# Substitutions in a minibinder against N-alpha-acetyltransferase 40

A phenylalanine, set between a glutamine and a tyrosine in a loop joining two strands, marks the binding site on this N-alpha-acetyltransferase 40 from Betaproteobacteria. The target sequence may represent one domain of the protein, and the minibinder has 75 residues. All structures and outcomes are computed, with each verdict resting on a predicted interface and none on an experiment.

Target: MSTDAFTADTEHADTRPQPPAASRNGAFSLHPILVSDPELEYCLQLAHQNMSPYLERRGEQFSDGRWREFAPHSEFYLIVDDLDLTHAHVGFVSVRHDPDCPLALHIGDVQIEATQQNRGAGSTALQSVEHLAQSRGLSELTLNVFRDNPALRLYERFGFQLIDTQFYKYKMRKTL

Starting binder: MIILPGMKIVENLDDDDYIETDSEEDLKKVKKEFEEVKKEESEKNPELKFDVEMEFFYSEKDGKYYARNRLRVRR

Predicted complex (target, then binder):
Amino acid sequence: MSTDAFTADTEHADTRPQPPAASRNGAFSLHPILVSDPELEYCLQLAHQNMSPYLERRGEQFSDGRWREFAPHSEFYLIVDDLDLTHAHVGFVSVRHDPDCPLALHIGDVQIEATQQNRGAGSTALQSVEHLAQSRGLSELTLNVFRDNPALRLYERFGFQLIDTQFYKYKMRKTL
Amino acid sequence: MIILPGMKIVENLDDDDYIETDSEEDLKKVKKEFEEVKKEESEKNPELKFDVEMEFFYSEKDGKYYARNRLRVRR
């Protein structure tokens, strides 16, 4: 599962000053898709593009086949910029059940297009997933992140805490 | 951490990742690298206590050696 370095948008998103309110752009919303929808190929291509550098750094290659094998275990949502009608979507997020944390919604992917980064889409996606988990009566969020992914700082600020460490990835959890 | 030459990460959906290798000697390198991970995490988080899990095995079906290592934060 190479979903740990998911959110290029969150690489340094929360370490940068927010622009003044008058200069803010975008309002993002999540739009569900089915794994049988053609938009799943967009999700795969974006995950492939964003994750390949992390995997290649470690001598591995992103596997489209393995990603597709795992996709049916997840629910997928496109991230849409509600204020920019010229761009259909800016990324996606996927969620699934975490069998090791039965009260958690597990975030499998948060992927933002490179040209759409640093606009708050990743943070908004995390907030939306939190609301989704609460609406289902769940009380936790979990995720995995590469230990060298700058998004770790965003997750820490969003309230995630470390619960497991492996060679190159953390598992983190937020209590809602 | 850098994956050593000749080793492969085997990812699982909701389970621990394994390091896969053809060489039993590589398991010693994996153990050494994980000791460094434990040291680094203890220095970053001196207030946390970790339960260490290490598993090494050979799979006759695959003809490969495997390592699984995890630091769990103790509650």
């Amino acid at each position: 599962m190479s979903t740990d370095a998911f959110t290029a948008d969150t690489e340094h998103a929360d370490t940068r000053p927010q622009p003044p309110a008058a200069s803010r752009n975008g309002a993002f919303s999540l739009h569900p898709i089915l794994v049988s929808d053609p938009e799943l190929e967009y999700c795969l291509q974006l995950a492939h593009q964003n994750m390949s550098p992390y995997l290649e750094r470690r001598g591995e290659q992103f596997s489209d086949g393995r990603w597709r094998e795992f996709a049916p275990h997840s629910e997928f949502y496109l991230i849409v910029d509600d204020l920019d009608l010229t761009h259909a979507h800016v990324g996606f997020v996927s969620v699934r059940h975490d069998p090791d944390c039965p009260l958690a919604l597990h975030i499998g992917d948060v992927q933002i297009e490179a040209t759409q980064q640093n606009r708050g889409a990743g943070s908004t996606a995390l907030q939306s997933v939190e609301h989704l988990a609460q609406s289902r009566g769940l009380s936790e969020l979990t995720l995995n992140v590469f230990r060298d992914n700058p998004a770790l700082r965003l997750y820490e600020r969003f309230g995630f805490q470390l619960i497991d460490t492996q060679f190159y990835k953390y598992k983190m959890r937020k209590t809602l | 951490m850098i994956i050593l030459p000749g080793m492969k990460i085997v990812e699982n959906l909701d389970d621990d990742d394994y390091i896969e290798t053809d060489s039993e000697e590589d398991l010693k390198k994996v153990k050494k690298e994980f000791e460094e991970v434990k040291k680094e995490e203890s220095e970053k988080n001196p207030e946390l206590k970790f339960d260490v899990e290490m598993e090494f095995f050979y799979s006759e079906k695959d003809g490969k050696y495997y390592a699984r290592n995890r630091l769990r934060v103790r509650r």

That phenylalanine is target F167, and the starting binder surrounds it with M1, I19, V30, F34 and N69. The binder's fourth strand pairs with the target backbone at I163 and T165, while its helix faces target R147 and Y170. Each variant introduces substitutions into the incumbent, the best binder so far, and is compared with it.

## K44→R and L71→V

With K44→R and L71→V, the modelled interaction gets weaker. In the helix, arginine keeps the hydrogen bond to target Y170 but still places a positive charge near target R147. In the fourth strand, valine preserves the pairing with target T165. These contacts do not explain the decline, although binder V30 also loses touch with target F167.

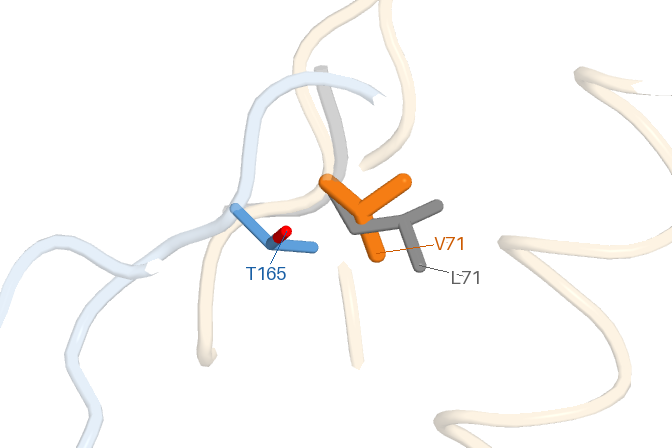
L71→V beside target T165, with the old side chain gray, the new one orange and target residues blue. Here and below, any dashes link polar atoms that lie close in one sampled model; the description keeps to bonds found in a majority of the models.

## E11→T and R72→N

The variant carrying E11→T and R72→N scores below the incumbent in the prediction. Binder E11, in the first strand, hydrogen-bonds to target M1, S2 and R66, whereas threonine lies against target R58, F146 and Y168. Neutral asparagine cannot replace the salt bridge from binder R72 to target D164. Either change could be responsible.

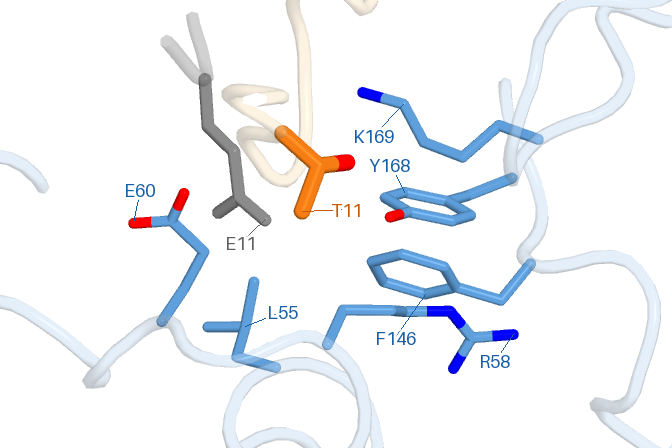
E11→T near target R58, F146 and Y168, with the old binder superimposed on the new pose.

## D14→Y and D15→G

Together, D14→Y and D15→G are predicted to improve binding. The loop aspartate at binder position 14 only grazes target P99 and D100; tyrosine rests against P99 and makes a backbone hydrogen bond to target N144. Glycine, at a previously unengaged position, bonds through its backbone to target K169. Covering the proline and shedding acidic groups near D100 may both help. This variant becomes the incumbent.

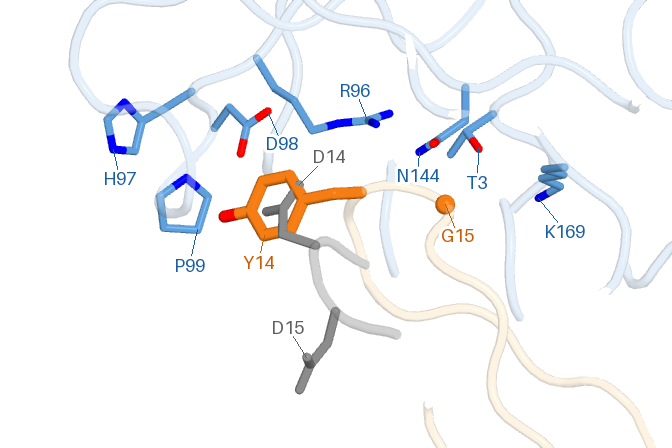
D14→Y and D15→G with target P99, N144 and K169.

## V10→T and V37→P

Predicted affinity falls sharply with V10→T and V37→P. Threonine, like valine, makes only marginal contact with target R66. Proline gives up light contacts with target R147, T165 and Q166, and binder K44 loses its bond to target Y170. Because proline cannot donate a backbone hydrogen bond, a disturbed helix is a plausible cause.

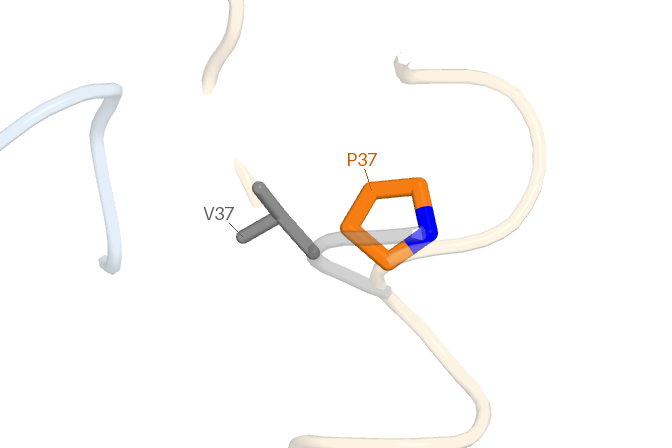
V37→P, with the old binder superimposed on the new pose and no target residue near enough to draw.

## L13→F, F34→Y and L71→G

The combination of L13→F, F34→Y and L71→G is a much poorer predicted binder. Phenylalanine retains leucine's contacts with target F70, H73 and R96. Tyrosine stays against target F167 and trades contact with Q166 for a hydrogen bond to T165. Glycine keeps the strand pairing but leaves no side chain to cover target T165, and its flexibility may loosen the strand. Binder D17 also loses its salt bridge to target K169.

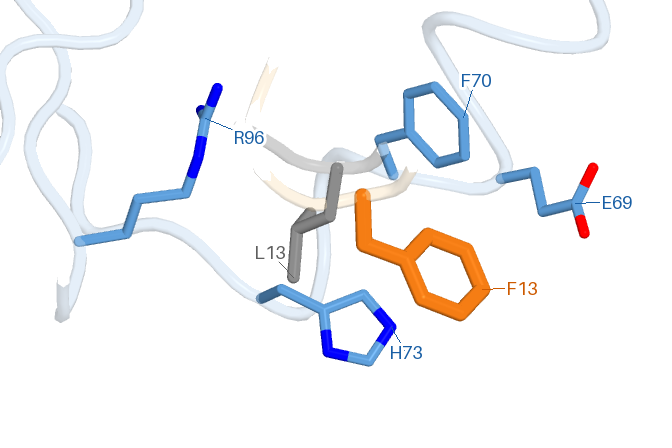
L13→F among target F70, H73 and R96.

## F50→Q and R72→E

F50→Q with R72→E is predicted to impair binding. Binder F50, in the third strand, brushes target L162 and T165, while glutamine makes no lasting contact. Glutamate at position 72 removes the salt bridge to target D164. Reversing the charge beside that aspartate is a likely cost, though its effect is not isolated.

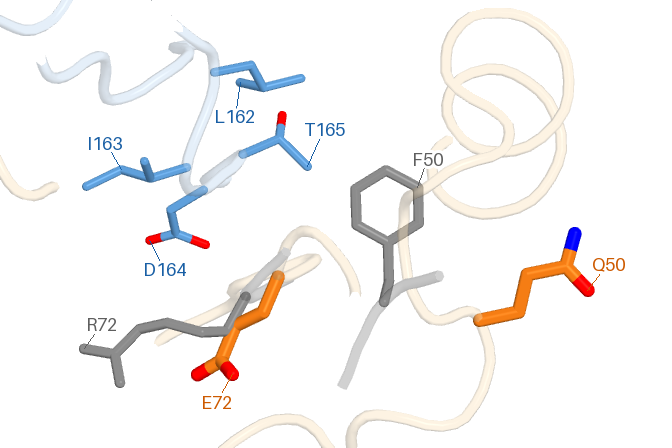
R72→E and F50→Q opposite target L162, I163, D164 and T165.

## E41→K and A67→E

After E41→K and A67→E, the modelled interaction is far weaker. The complex is too uncertain for new contacts to be read. In the incumbent, binder E41 forms a salt bridge with target R147 and a hydrogen bond with Y170, and binder A67 sits at the fringe of target F167. Lysine could repel the arginine, and glutamate may be unwelcome near the aromatic ring.

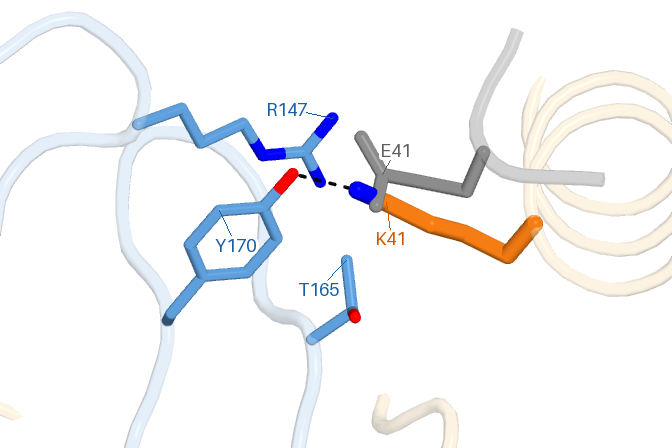
E41→K with target R147, T165 and Y170.

## L13→D and Y14→N

L13→D and Y14→N bring a large fall in predicted affinity. No reliable placement of the binder emerges. The original loop residues lie against target F70, H73 and P99, and shorter polar side chains may cover that surface poorly.

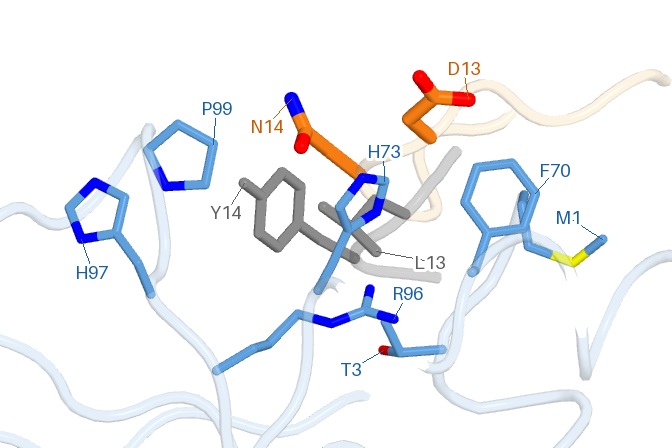
Y14→N and L13→D near target F70, H73 and P99.

## E11→I and R72→P

With E11→I and R72→P, the model scores the binder far below the incumbent. Its position is uncertain, so explanations are tentative. Isoleucine cannot form the salt bridge that binder E11 makes with target K169 in the incumbent. Proline removes the charge facing target D164 and could distort the strand between binder L71 and V73, both paired with the target.

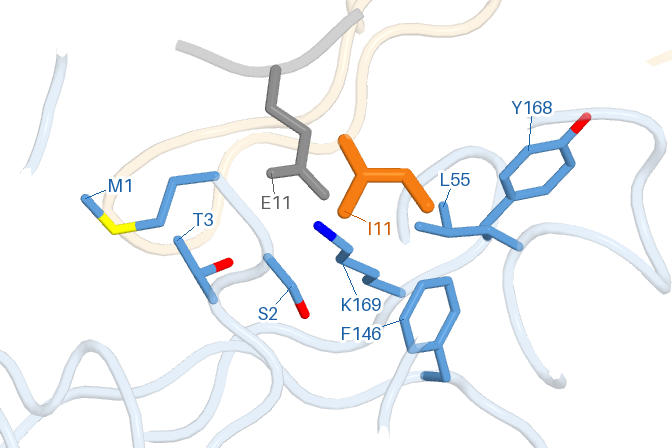
E11→I near target M1 and K169, with the variant superimposed on the earlier design's pose.

## E11→D, N12→S and L48→H

E11→D, N12→S and L48→H leave predicted affinity essentially unchanged. The binder settles differently, with position 11 exchanging its salt bridge to target K169 for one to R66. Serine, replacing a barely engaged asparagine, hydrogen-bonds to target E60 and K169, and position 48 remains peripheral to target L162. Lost contacts with target F70, H73 and P99 may offset the gains. The incumbent is retained.

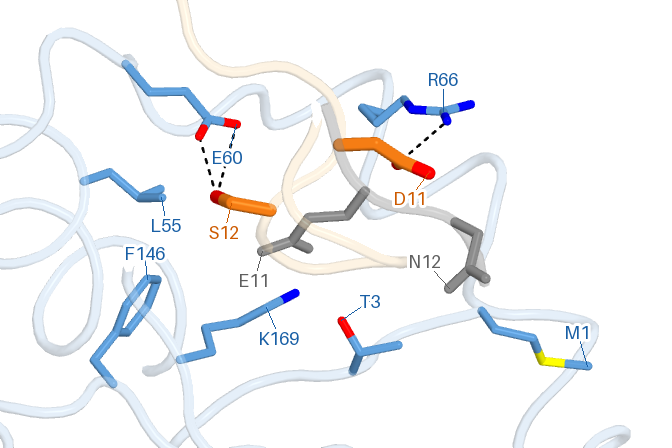
E11→D and N12→S with target E60, R66, F146 and K169.

## E11→P, L13→E and N69→L

With E11→P, L13→E and N69→L, the modelled interaction gets much stronger. Proline rests against target T3 in place of glutamate's contacts with M1, R66 and K169, so that salt bridge is dispensable here. Glutamate at position 13 keeps the contact with target F70 and the backbone bond to R96, perhaps because it reaches farther than aspartate.

In the fourth strand, leucine gives target F167 a nonpolar neighbour in place of an amide, and binder V37 now meets the ring too. A more hydrophobic pocket is a reasonable explanation, but no substitution can be credited alone. All three are carried forward.

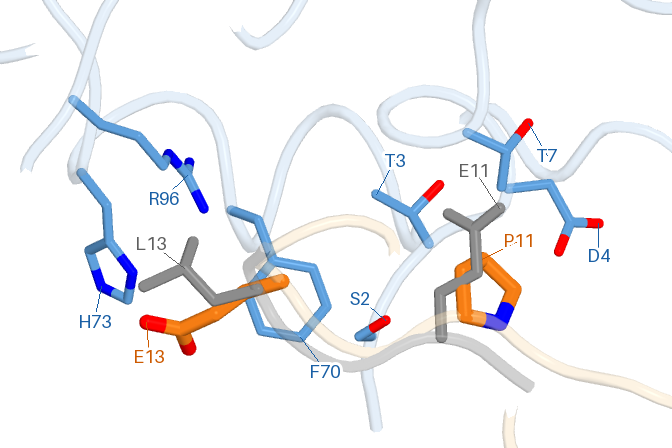
E11→P and L13→E near target T3, F70 and R96.

## V30→A, E41→Q and E47→G

V30→A, E41→Q and E47→G make a poorer predicted binder. Alanine no longer reaches target F167, and glutamine loses the hydrogen bond to target Y170. Position 47 stays off the interface. The binder also shifts, losing backbone bonds to target E60 and R96, so the cost may be spread across the site.

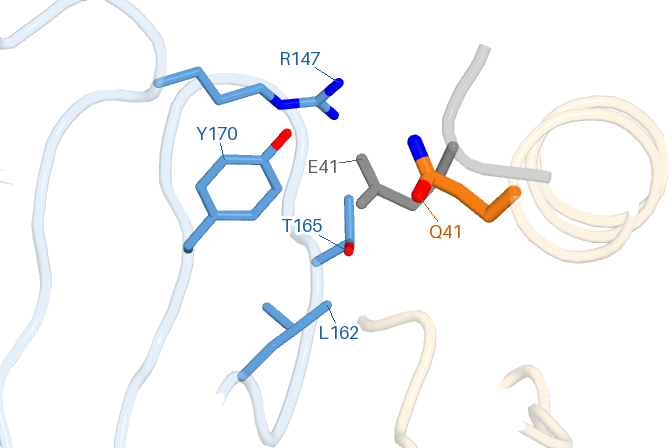
E41→Q near target R147, T165 and Y170.

## I19→V and V30→A

The pair I19→V and V30→A is predicted to impair binding severely. Valine in the second strand still touches target F167, but alanine again falls short. Trimming two walls of the same pocket probably loosens it, and backbone bonds to target E60, R96 and H106 also disappear.

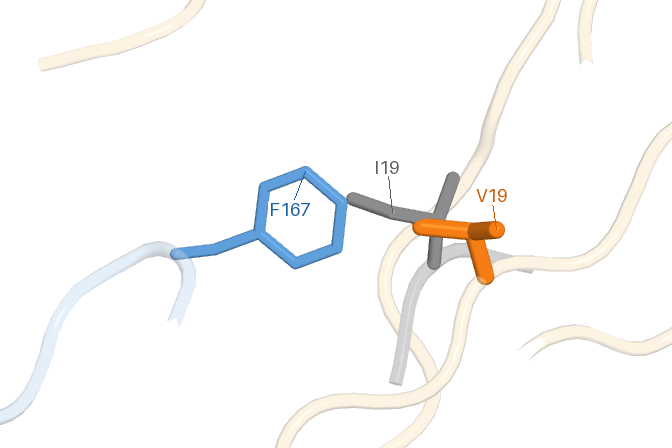
I19→V beside target F167.

## L4→P and E41→Q

Predicted affinity drops steeply with L4→P and E41→Q. Glutamine this time preserves the contacts with target T165 and Y170. Proline abandons the contact that binder loop residue L4 makes with target F167, and binder V37 leaves the ring as well. This suggests an opened pocket, although the lost charge at position 41 may contribute.

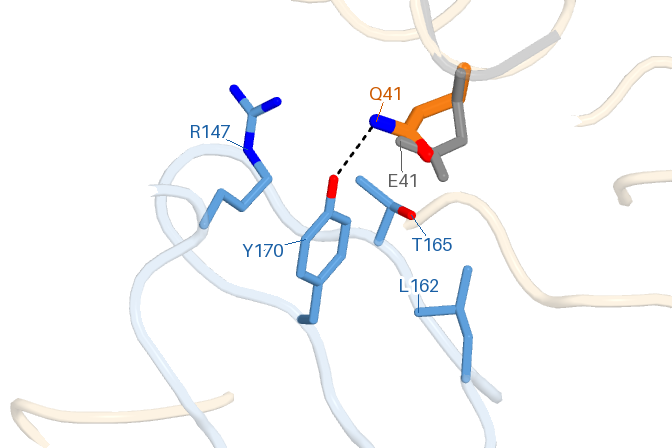
E41→Q with target R147, L162, T165 and Y170.

## I2→V, L4→V and I9→V

Introducing I2→V, L4→V and I9→V weakens the modelled interaction. Position 2 is unengaged before and after. Positions 4 and 9 both lose target F167, although valine at 9 keeps the contact with target Y168 and the backbone bond to E60. The shorter side chains appear to leave the ring less enclosed.

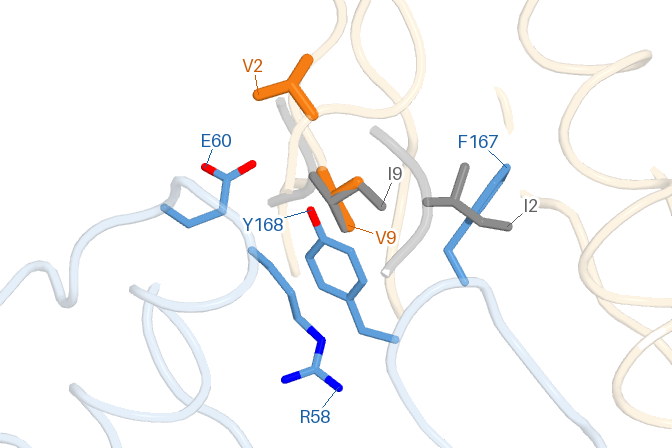
I9→V and I2→V near target E60, F167 and Y168.

## K8→R, F34→L and R72→F

K8→R, F34→L and R72→F yield a far poorer predicted binder. The model cannot place it with confidence. Arginine would retain the positive charge that binder K8 holds near target R66, leucine would shrink the surface meeting target Q166 and F167, and phenylalanine cannot form the salt bridge to target D164. Their separate effects are unresolved.

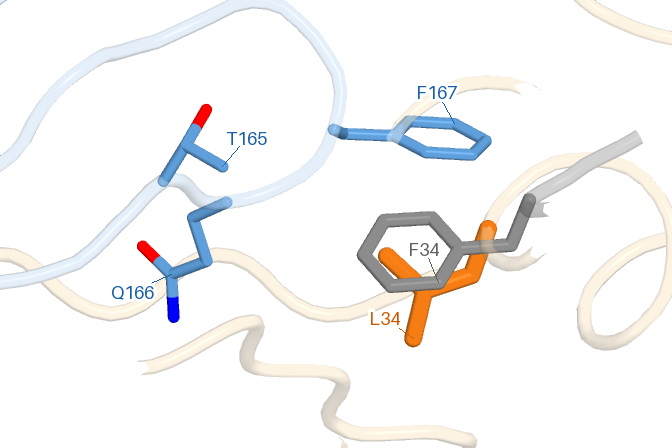
F34→L beside target T165, Q166 and F167.

## The final design

The best design overall carries E11→P, L13→E, D14→Y, D15→G and N69→L. Its interface is confidently modelled, and its predicted binding is far stronger than that of the starting binder.

Final binder: MIILPGMKIVPNEYGDDYIETDSEEDLKKVKKEFEEVKKEESEKNPELKFDVEMEFFYSEKDGKYYARLRLRVRR

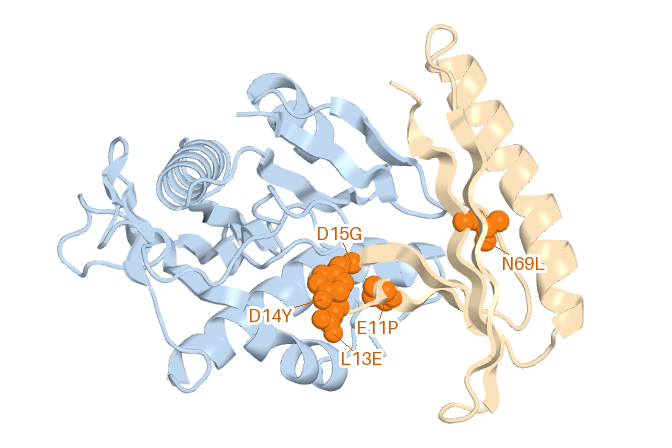
The final complex, with the target pale blue, the binder pale orange and side chains that differ from the start as orange spheres.

## What the target wants

The predictions favor a full hydrophobic pocket around target F167, built from binder L4, I9, I19, V30, F34, V37 and L69. They also favor an intact fourth strand, with binder L71 and V73 paired to target T165 and I163, and arginines at 70 and 72 facing target D164. Every variant that replaces R72 fares worse, though always with other substitutions present.

Along the helix, the favored arrangement has acidic binder E40 at target R147, and binder E41 and K44 hydrogen-bonded to target Y170. Across the site, it places a long side chain at binder 13 against target F70, tyrosine at 14 against target P99, and binder G15 and D17 at target K169.

The predictions argue against shortening the pocket's side chains, reversing the charge at binder 41 or 72, and putting proline in the helix or proline or glycine in the paired strand. Proline at binder 11, by contrast, belongs to the best design. Since every variant combines substitutions, these preferences remain inferences.